# Reshaping a nanobody interface on a DUF2190 family protein

The starting design is a 115-residue nanobody that rests all three of its CDR loops on a DUF2190 family protein from Alphaproteobacteria. Every structure and every change in binding described here is a prediction, not a measurement.

Target sequence: MRNYIQKGDTLTFTSADPVTSGQGVVMNALFGIAATSAAANQPFEASVVGVFELPKVAGAIAPGAKVYWKADTANVTTTATGNKLIGAATEAAADTATTVRVRLNGSV

Starting nanobody: QVQLQESGGGLVQAGGSLRLSCAVSGIAVDKANMYWYRQAPGKQRELVAIIWSEGGTNYADSAKGRFTISRDNTKNTVYLQMDNLKPEDTAVYYCNALRGLRKYWGQGTQVTVSS

Predicted starting complex, target first:
């Protein structure tokens, strides 16, 4: 297929700020987890799909719930307003759980 | 880079109090969830207390009513006030933060409670 380039699960980006492997990164409409580290303005790889265990805000999250990235605190939330949709929880997270498992949907 | 450093541990008699401190650099303590864990000899590391980025708190059952987590955003420091200490509270106490998949730990501070 002439117009196929790659599967699109992992993409290459740059950021004005340094990026550390494992960091959640927002790249305009996209969200991903940095697979590599890079200095400012150097390329890094980020996974934009997949299941990741990420820190969450206080409160329980139901399985299958839509989840959003709260960039200022680097946490997963179920609150849509002011936050970026990143996918859905794959399992329940209890009220006091420190993390939630998120399937990144790769959508805008 | 992110660094966490605990202090304030020591030897105390049962019924006594200690205040642990966690000095943080590389992240603002009000822009991340902050955690206290402990590990007693021969036991697994266990969660003790949470202060959520928005300021709410949660505690393990073993700490509830006796321990208080707090933070000072101007000093970028997290605290664990431990009151009415018991011998079973003897452990190394660790400060922890998460950023994405990365976990950041301090070196730990020893708390020993004598009967």

Numbering is sequential along each chain, with no antibody scheme, and residues belong to the nanobody unless marked as the target's. In CDR1, Asn33 hydrogen-bonds to target Asn75 and the backbone of target Lys56, while Tyr35 rests on target Thr98. In CDR2, Trp52 covers target Val57, Ala58 and Thr96. CDR3 sets Leu98 against target Pro55 and reaches target Gly22 through Leu101.

Each trial mutates the current lead, the best design so far, and is compared with it.

## Trial 1: Asn58Lys + Leu101Ile

Asn58 lies against target Thr96. Leu101 touches target Gly22, Ile33 and Phe52, sharing a backbone hydrogen bond with the glycine. The double mutant ranks about the same and is not kept. Ile101 preserves these contacts and Lys58 adds a salt bridge to target Asp95, so a new ion pair does not guarantee a predicted gain.

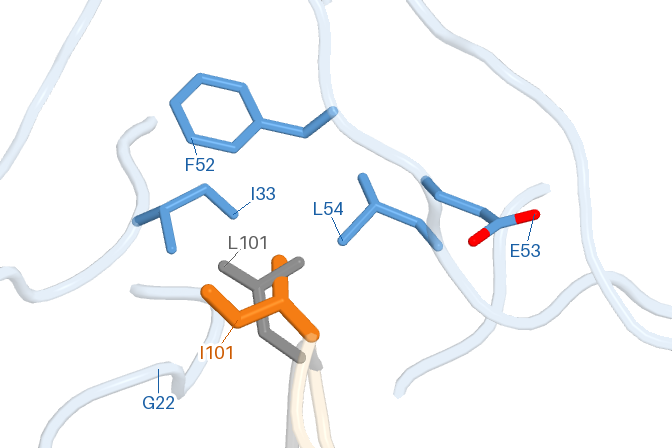
Leu101Ile, with the old side chain in gray, the new one in orange, and target residues including Gly22, Ile33 and Phe52 in blue. The close-ups each come from a single predicted structure, whose polar contacts are dashed; the text counts only contacts that most of the models share.

## Trial 2: Asn33Gln + Ile50Val + Trp52Met

Asn33 bonds to target Lys56 and Asn75, Ile50 grazes target Thr96 and Thr98, and Trp52 covers the patch around target Ala58. The result is a large predicted loss, with no reliable pose. A longer amide may misplace the hydrogen bonds while two smaller side chains loosen the packing.

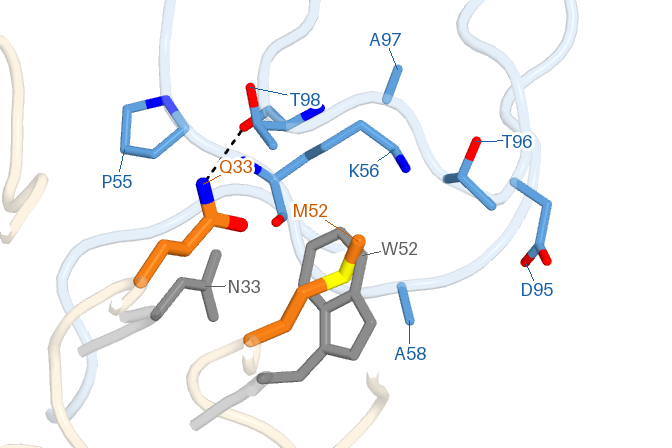
Trp52Met and Asn33Gln near target Lys56, Ala58 and Thr96.

## Trial 3: Leu101Ile

Leu101, against target Gly22, Ile33 and Phe52, now changes alone. The variant is a better predicted binder and becomes the current lead. Ile101 keeps the same partners and backbone bond, and Arg102 gains contact with target Gly22. Branching closer to the backbone may steady the loop. By comparison, Lys58 seems to have offset this benefit in trial 1.

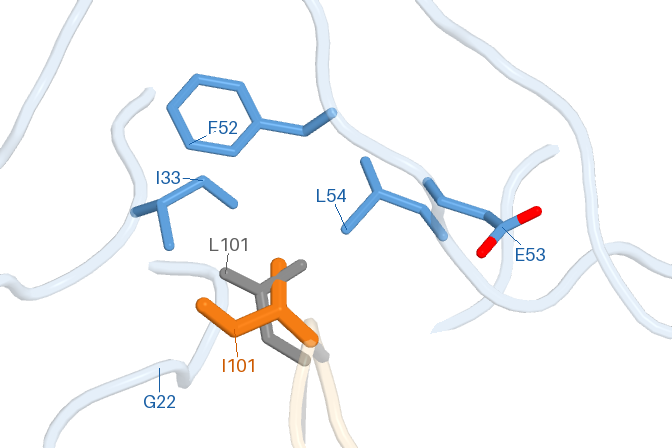
Leu101Ile beside target Gly22, Ile33 and Phe52.

## Trial 4: Leu98Arg

Leu98 sits against the ring of target Pro55. Its replacement is computed to be unfavorable. Arg98 still meets the proline, and Asn58 gains a hydrogen bond to target Asp95, so the contacts do not explain the loss.

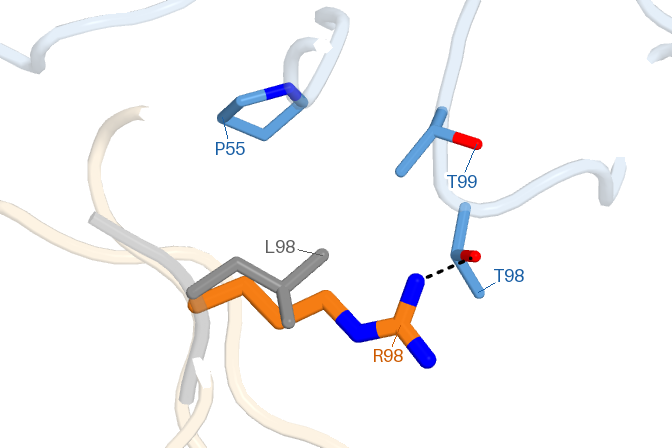
Leu98Arg with target Pro55, Thr98 and Thr99.

## Trial 5: Tyr35Leu + Gly100Asp + Arg102Thr

Tyr35 rests on target Thr98, Gly100 skims the surface around target Gln23 and Leu54, and Arg102 touches target Thr20 and Gly22. The variant ranks far worse.

Leu35 keeps its partner, and Asp100 touches target Gln23 and bonds to the backbones of target Gly24 and Ala74. However, Thr102 hardly reaches the target, Asn33 loses target Asn75, and Ile101 loses target Phe52. Making room for a side chain at position 100 may disturb better interactions, though any of the mutations could contribute.

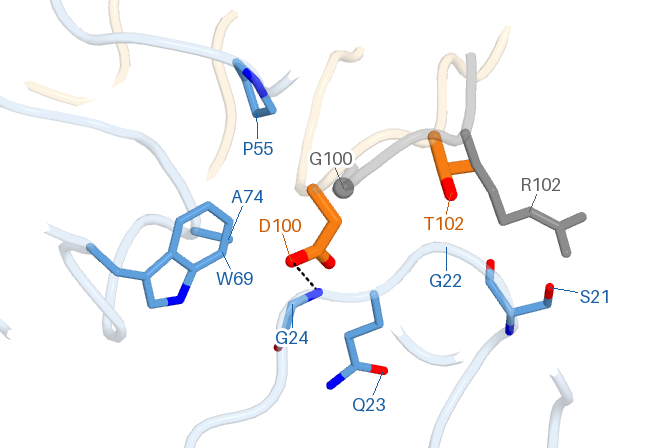
Gly100Asp and Arg102Thr near target Ser21, Gln23, Gly24 and Ala74.

## Trial 6: Asn58Lys + Leu98Arg + Arg99Lys

Asn58 touches target Thr96, Leu98 touches target Pro55, and Arg99 only brushes target Gly22, Thr73 and Ala74. This is a much poorer predicted binder, and its placement is uncertain. Leu98Arg is already unfavorable alone in this lead, and the lysines may compound its cost.

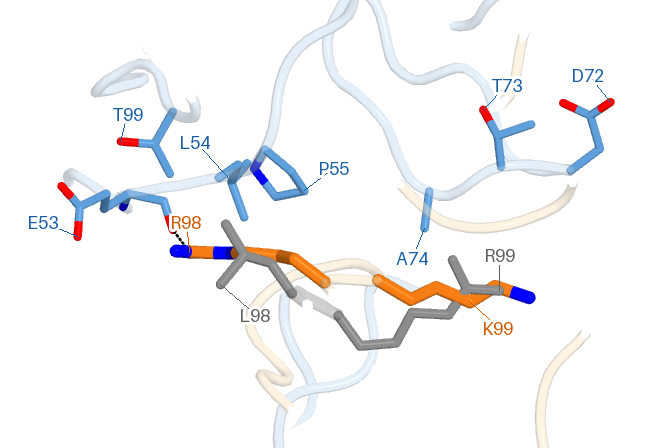
Leu98Arg and Arg99Lys near target Pro55, Asp72 and Thr73.

## Trial 7: Trp52Tyr + Ser53Lys + Arg102Asp

Trp52 covers target Val57 and Ala58. Ser53 touches target Thr73 and bonds to target Asn75, while Arg102 lies along target Thr20 and Gly22. The combination is computed to be strongly unfavorable, and no dependable pose emerges. One possibility is that a long lysine cannot fit where serine makes its short hydrogen bond.

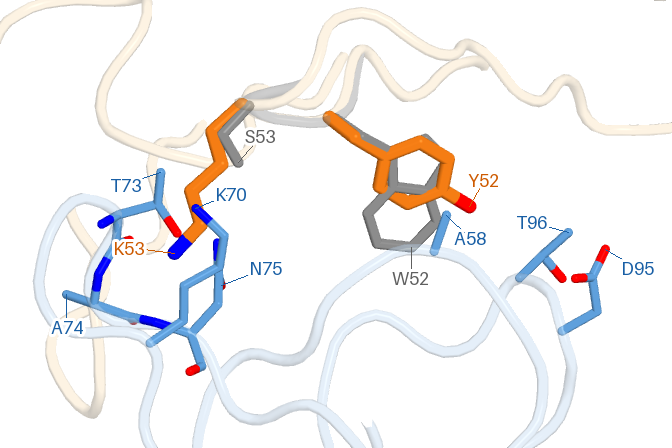
Trp52Tyr and Ser53Lys laid onto the earlier design's pose, near target Ala58, Thr73 and Asn75.

## Trial 8: Arg99Lys

Arg99 makes only glancing contact with target Gly22, Thr73 and Ala74. Lysine ranks worse. It settles against target Gln23, while Ile50 loses contact with target Thr96. Since the charge is unchanged, side-chain shape or reach probably matters in this pose.

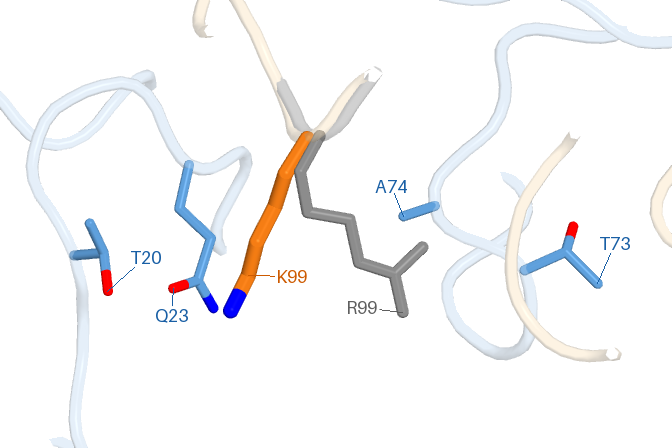
Arg99Lys with target Thr20, Gln23, Thr73 and Ala74.

## Trial 9: Trp52Asp + Asn58Lys + Leu98Arg

Three neutral residues become charged: Trp52 on target Val57 and Ala58, Asn58 on target Thr96, and Leu98 on target Pro55. The result is a predicted gain, and all three mutations join Ile101 in the current lead.

The pose shifts. Asp52 keeps the tryptophan's partners and hydrogen-bonds to the backbone of target Ala58. Lys58 lies across target Ala58 and Gly59 to form a salt bridge with target Asp95, and Arg98 stays on the proline. Elsewhere, Lys31 pairs with target Asp72, Arg99 bonds to that residue's backbone, and framework Leu47 meets target Thr96. In exchange, Ile101 gives up its backbone bond and its contacts with target Ile33 and Phe52.

Removing the bulky indole may allow a pose that suits Lys58 and Arg98, neither of which helps in the earlier trials. Trp52Asp is not tested alone, however, so the credit belongs to the set.

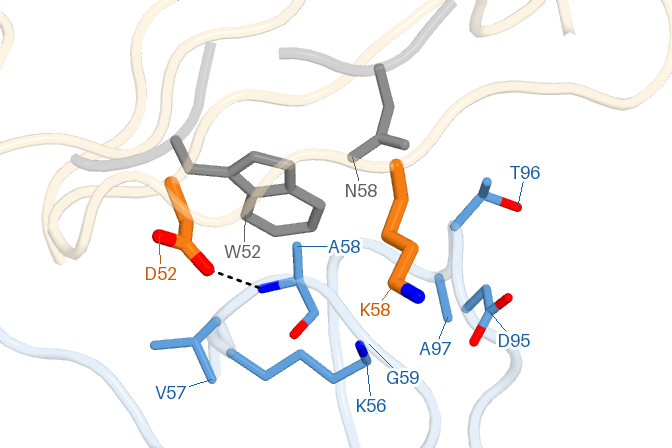
Trp52Asp and Asn58Lys with target Val57, Ala58, Gly59 and Asp95.

## Trial 10: Asp52Asn + Gly56Lys

Asp52 bonds to the backbone of target Ala58, a residue that Gly56 just grazes. The pair brings a large predicted loss and leaves the pose unresolved. A neutral amide may accept that bond less well than a carboxylate, or the CDR2 turn may need glycine's flexibility.

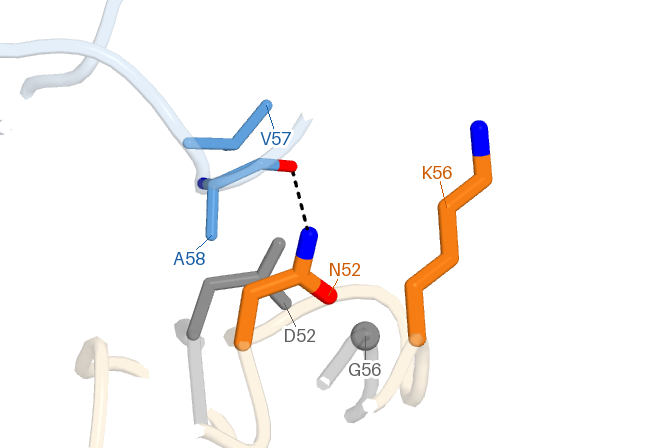
Asp52Asn and Gly56Lys beside target Val57 and Ala58.

## Trial 11: Lys58Leu + Arg99Tyr

Lys58 pairs with target Asp95, while Arg99 touches target Thr73 and bonds to the backbone of target Asp72. The variant ranks far worse and cannot be placed reliably. Leucine cannot form the salt bridge and tyrosine may miss the backbone, which would remove two separate polar anchors.

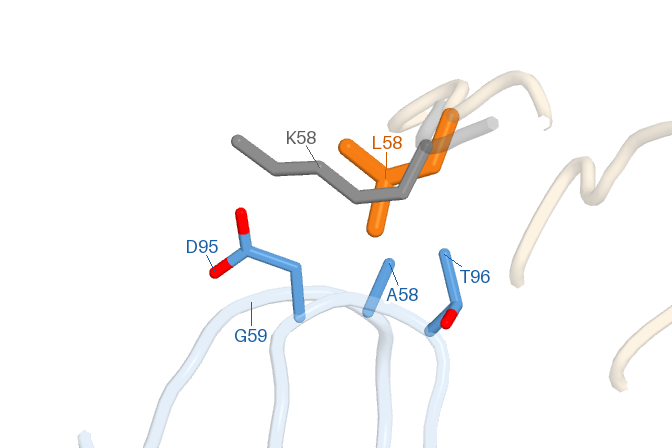
Lys58Leu with target Ala58, Gly59, Asp95 and Thr96.

## Trial 12: Tyr35Thr + Asp52Leu + Arg98Phe

Tyr35 meets target Thr98, Asp52 meets target Val57 and Ala58, and Arg98 meets target Pro55. The mutant is a far poorer predicted binder, without a well-defined pose. Leucine's side chain cannot replace the aspartate's hydrogen bond, which is one plausible cause among the three changes.

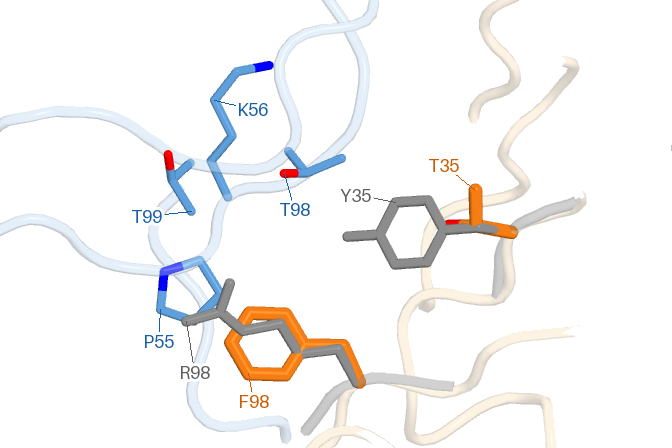
Arg98Phe and Tyr35Thr laid onto the earlier design's pose, near target Pro55 and Thr98.

## Trial 13: Ile50Asn

In the current lead, Ile50 nestles against target Ala58 and Thr96. This single mutation is computed to be highly unfavorable, and no trustworthy pose remains. Both partners offer methyl groups, so an amide probably sacrifices nonpolar packing and sheds water without compensation.

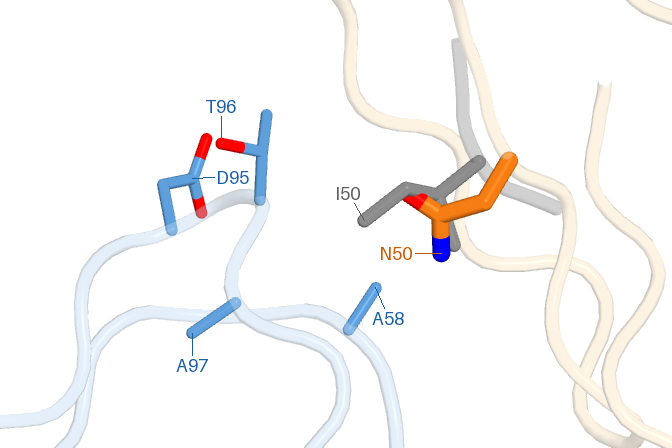
Ile50Asn with target Ala58, Asp95, Thr96 and Ala97.

## Trial 14: Asn33Gln + Ser53Phe + Arg98Glu

Asn33 and Ser53 both hydrogen-bond to target Asn75, and Arg98 rests on target Pro55. The predicted loss is large, and the binding geometry is uncertain. Larger side chains may crowd the site around target Asn75, although the charge reversal at position 98 could matter as much.

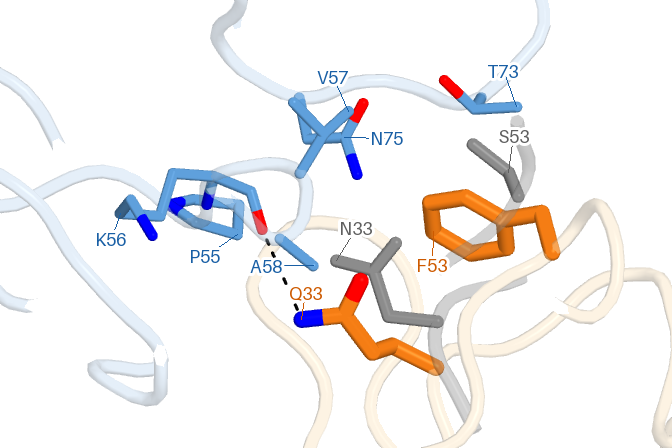
Asn33Gln and Ser53Phe near target Lys56, Thr73 and Asn75.

## Trial 15: Lys58Glu + Tyr59Phe + Arg99Gln

Lys58 pairs with target Asp95, Tyr59 brushes target Thr96, and Arg99 bonds to the backbone of target Asp72. The variant ranks far worse, with no credible placement. Repulsion between Glu58 and target Asp95 is a likely contributor, perhaps along with glutamine's shorter reach.

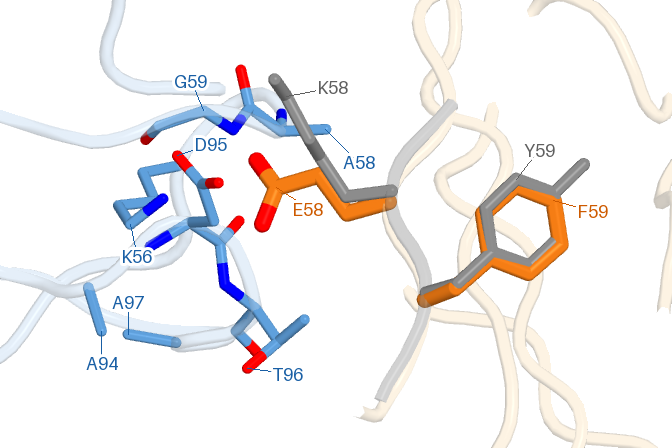
Lys58Glu and Tyr59Phe laid onto the earlier design's pose, near target Asp95 and Thr96.

## Trial 16: Asp52Gly + Arg99Gly + Arg102Tyr

Asp52 and Arg99 bond to the backbones of target Ala58 and Asp72, respectively, while Arg102 scarcely reaches target Thr20. This is a much weaker predicted binder, with no settled pose. The glycines remove both bonding side chains and may also loosen their loops.

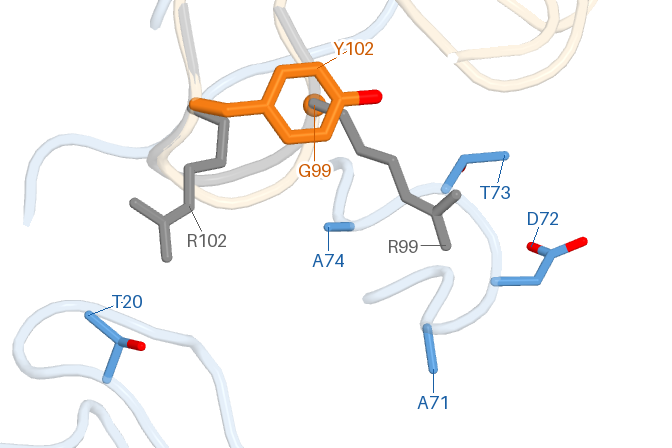
Arg99Gly and Arg102Tyr laid onto the earlier design's pose, near target Thr20, Asp72 and Thr73.

## Trial 17: Ser53Gly + Arg99Lys

Both original residues touch target Thr73. Ser53 also bonds to target Asn75, and Arg99 to the backbone of target Asp72. The pair is computed to be favorable and enters the current lead.

Lys99 keeps the arginine's contacts, Gly53 makes no steady contact, and Asp52 loses its packing against target Ala58 but retains the hydrogen bond. These contacts do not explain the gain. Glycine may relax the CDR2 turn, or lysine, unfavorable in trial 8, may suit the shifted pose.

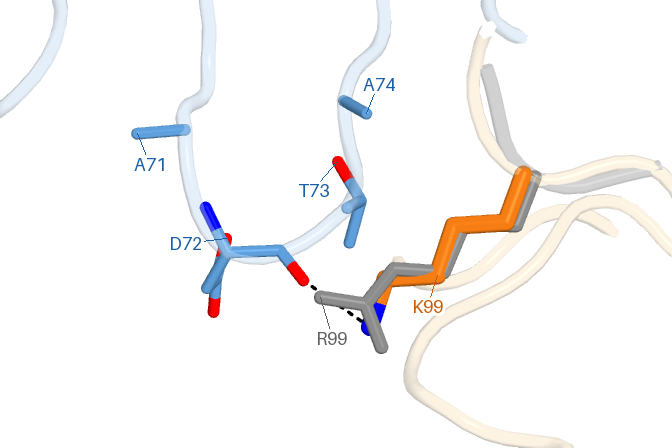
Arg99Lys with target Ala71, Asp72, Thr73 and Ala74.

## Trial 18: Ile50Arg

Ile50 lies against target Ala58 and Thr96. Arginine brings a large predicted loss. It bonds to the backbones of target Lys56 and Ala97, but its charge comes close to that lysine's. Meanwhile, Lys58 loses its salt bridge, Glu54 its bond to target Thr77, and Gly100 its backbone bond to target Ala74. Together with trial 13, this suggests a site suited to a compact nonpolar side chain.

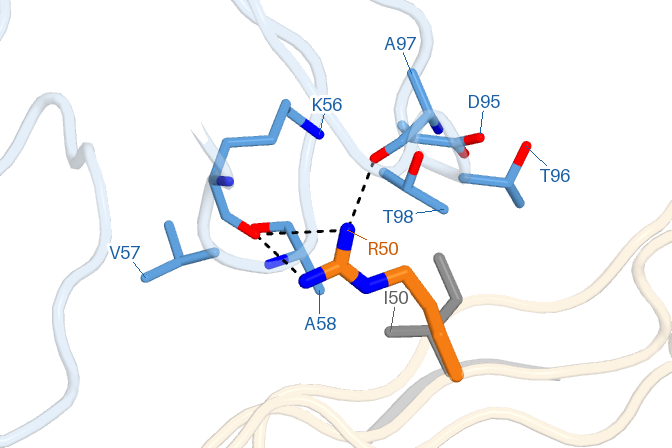
Ile50Arg near target Lys56, Ala58, Thr96 and Ala97.

## The resulting design

The best design comes from trial 17 and carries Trp52Asp + Ser53Gly + Asn58Lys + Leu98Arg + Arg99Lys + Leu101Ile. It is a far better predicted binder than the starting nanobody, and its interface is modelled with confidence.

Final nanobody: QVQLQESGGGLVQAGGSLRLSCAVSGIAVDKANMYWYRQAPGKQRELVAIIDGEGGTKYADSAKGRFTISRDNTKNTVYLQMDNLKPEDTAVYYCNARKGIRKYWGQGTQVTVSS

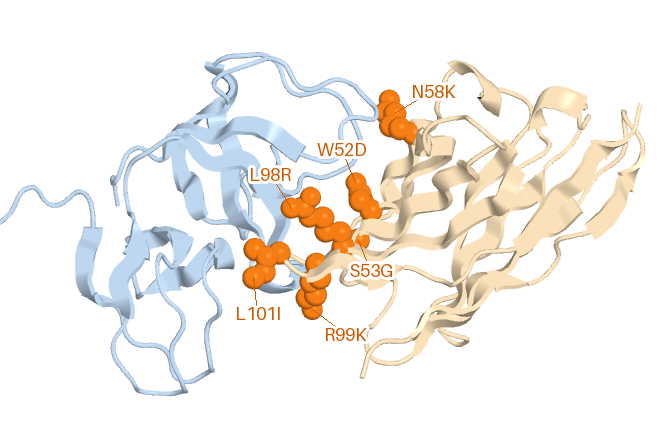
The whole final complex, with the target in pale blue, the nanobody in pale orange, and side chains that differ from the start as orange spheres.

## What this target wants from a binder

The predictions favor a largely polar interface around a small nonpolar contact. Ile50, against target Ala58 and Thr96, has the clearest support, since both single replacements cause large predicted losses. Tyr35, Leu47, Arg98 and Ile101 supply further packing.

Around these contacts, the favored residues bond to the target's exposed backbone: a short amide at position 33 for target Lys56, a short carboxylate at 52 for target Ala58, a long basic side chain at 99 for target Asp72, and the main chain of Gly100 for target Ala74. Lys31 and Lys58 complement target Asp72 and Asp95, and position 53 appears best kept small. Most of these preferences rest on modelled contacts or combined mutations and are correspondingly less certain.

The predictions argue against polar residues at position 50 and, more tentatively, against lengthening Asn33, adding bulk at 53 or 100, or removing the charges at 52, 58 and 99. They also favor judging a residue within its pose, because Lys58, Arg98 and Lys99 each fail to help in one setting yet belong to a predicted gain in another.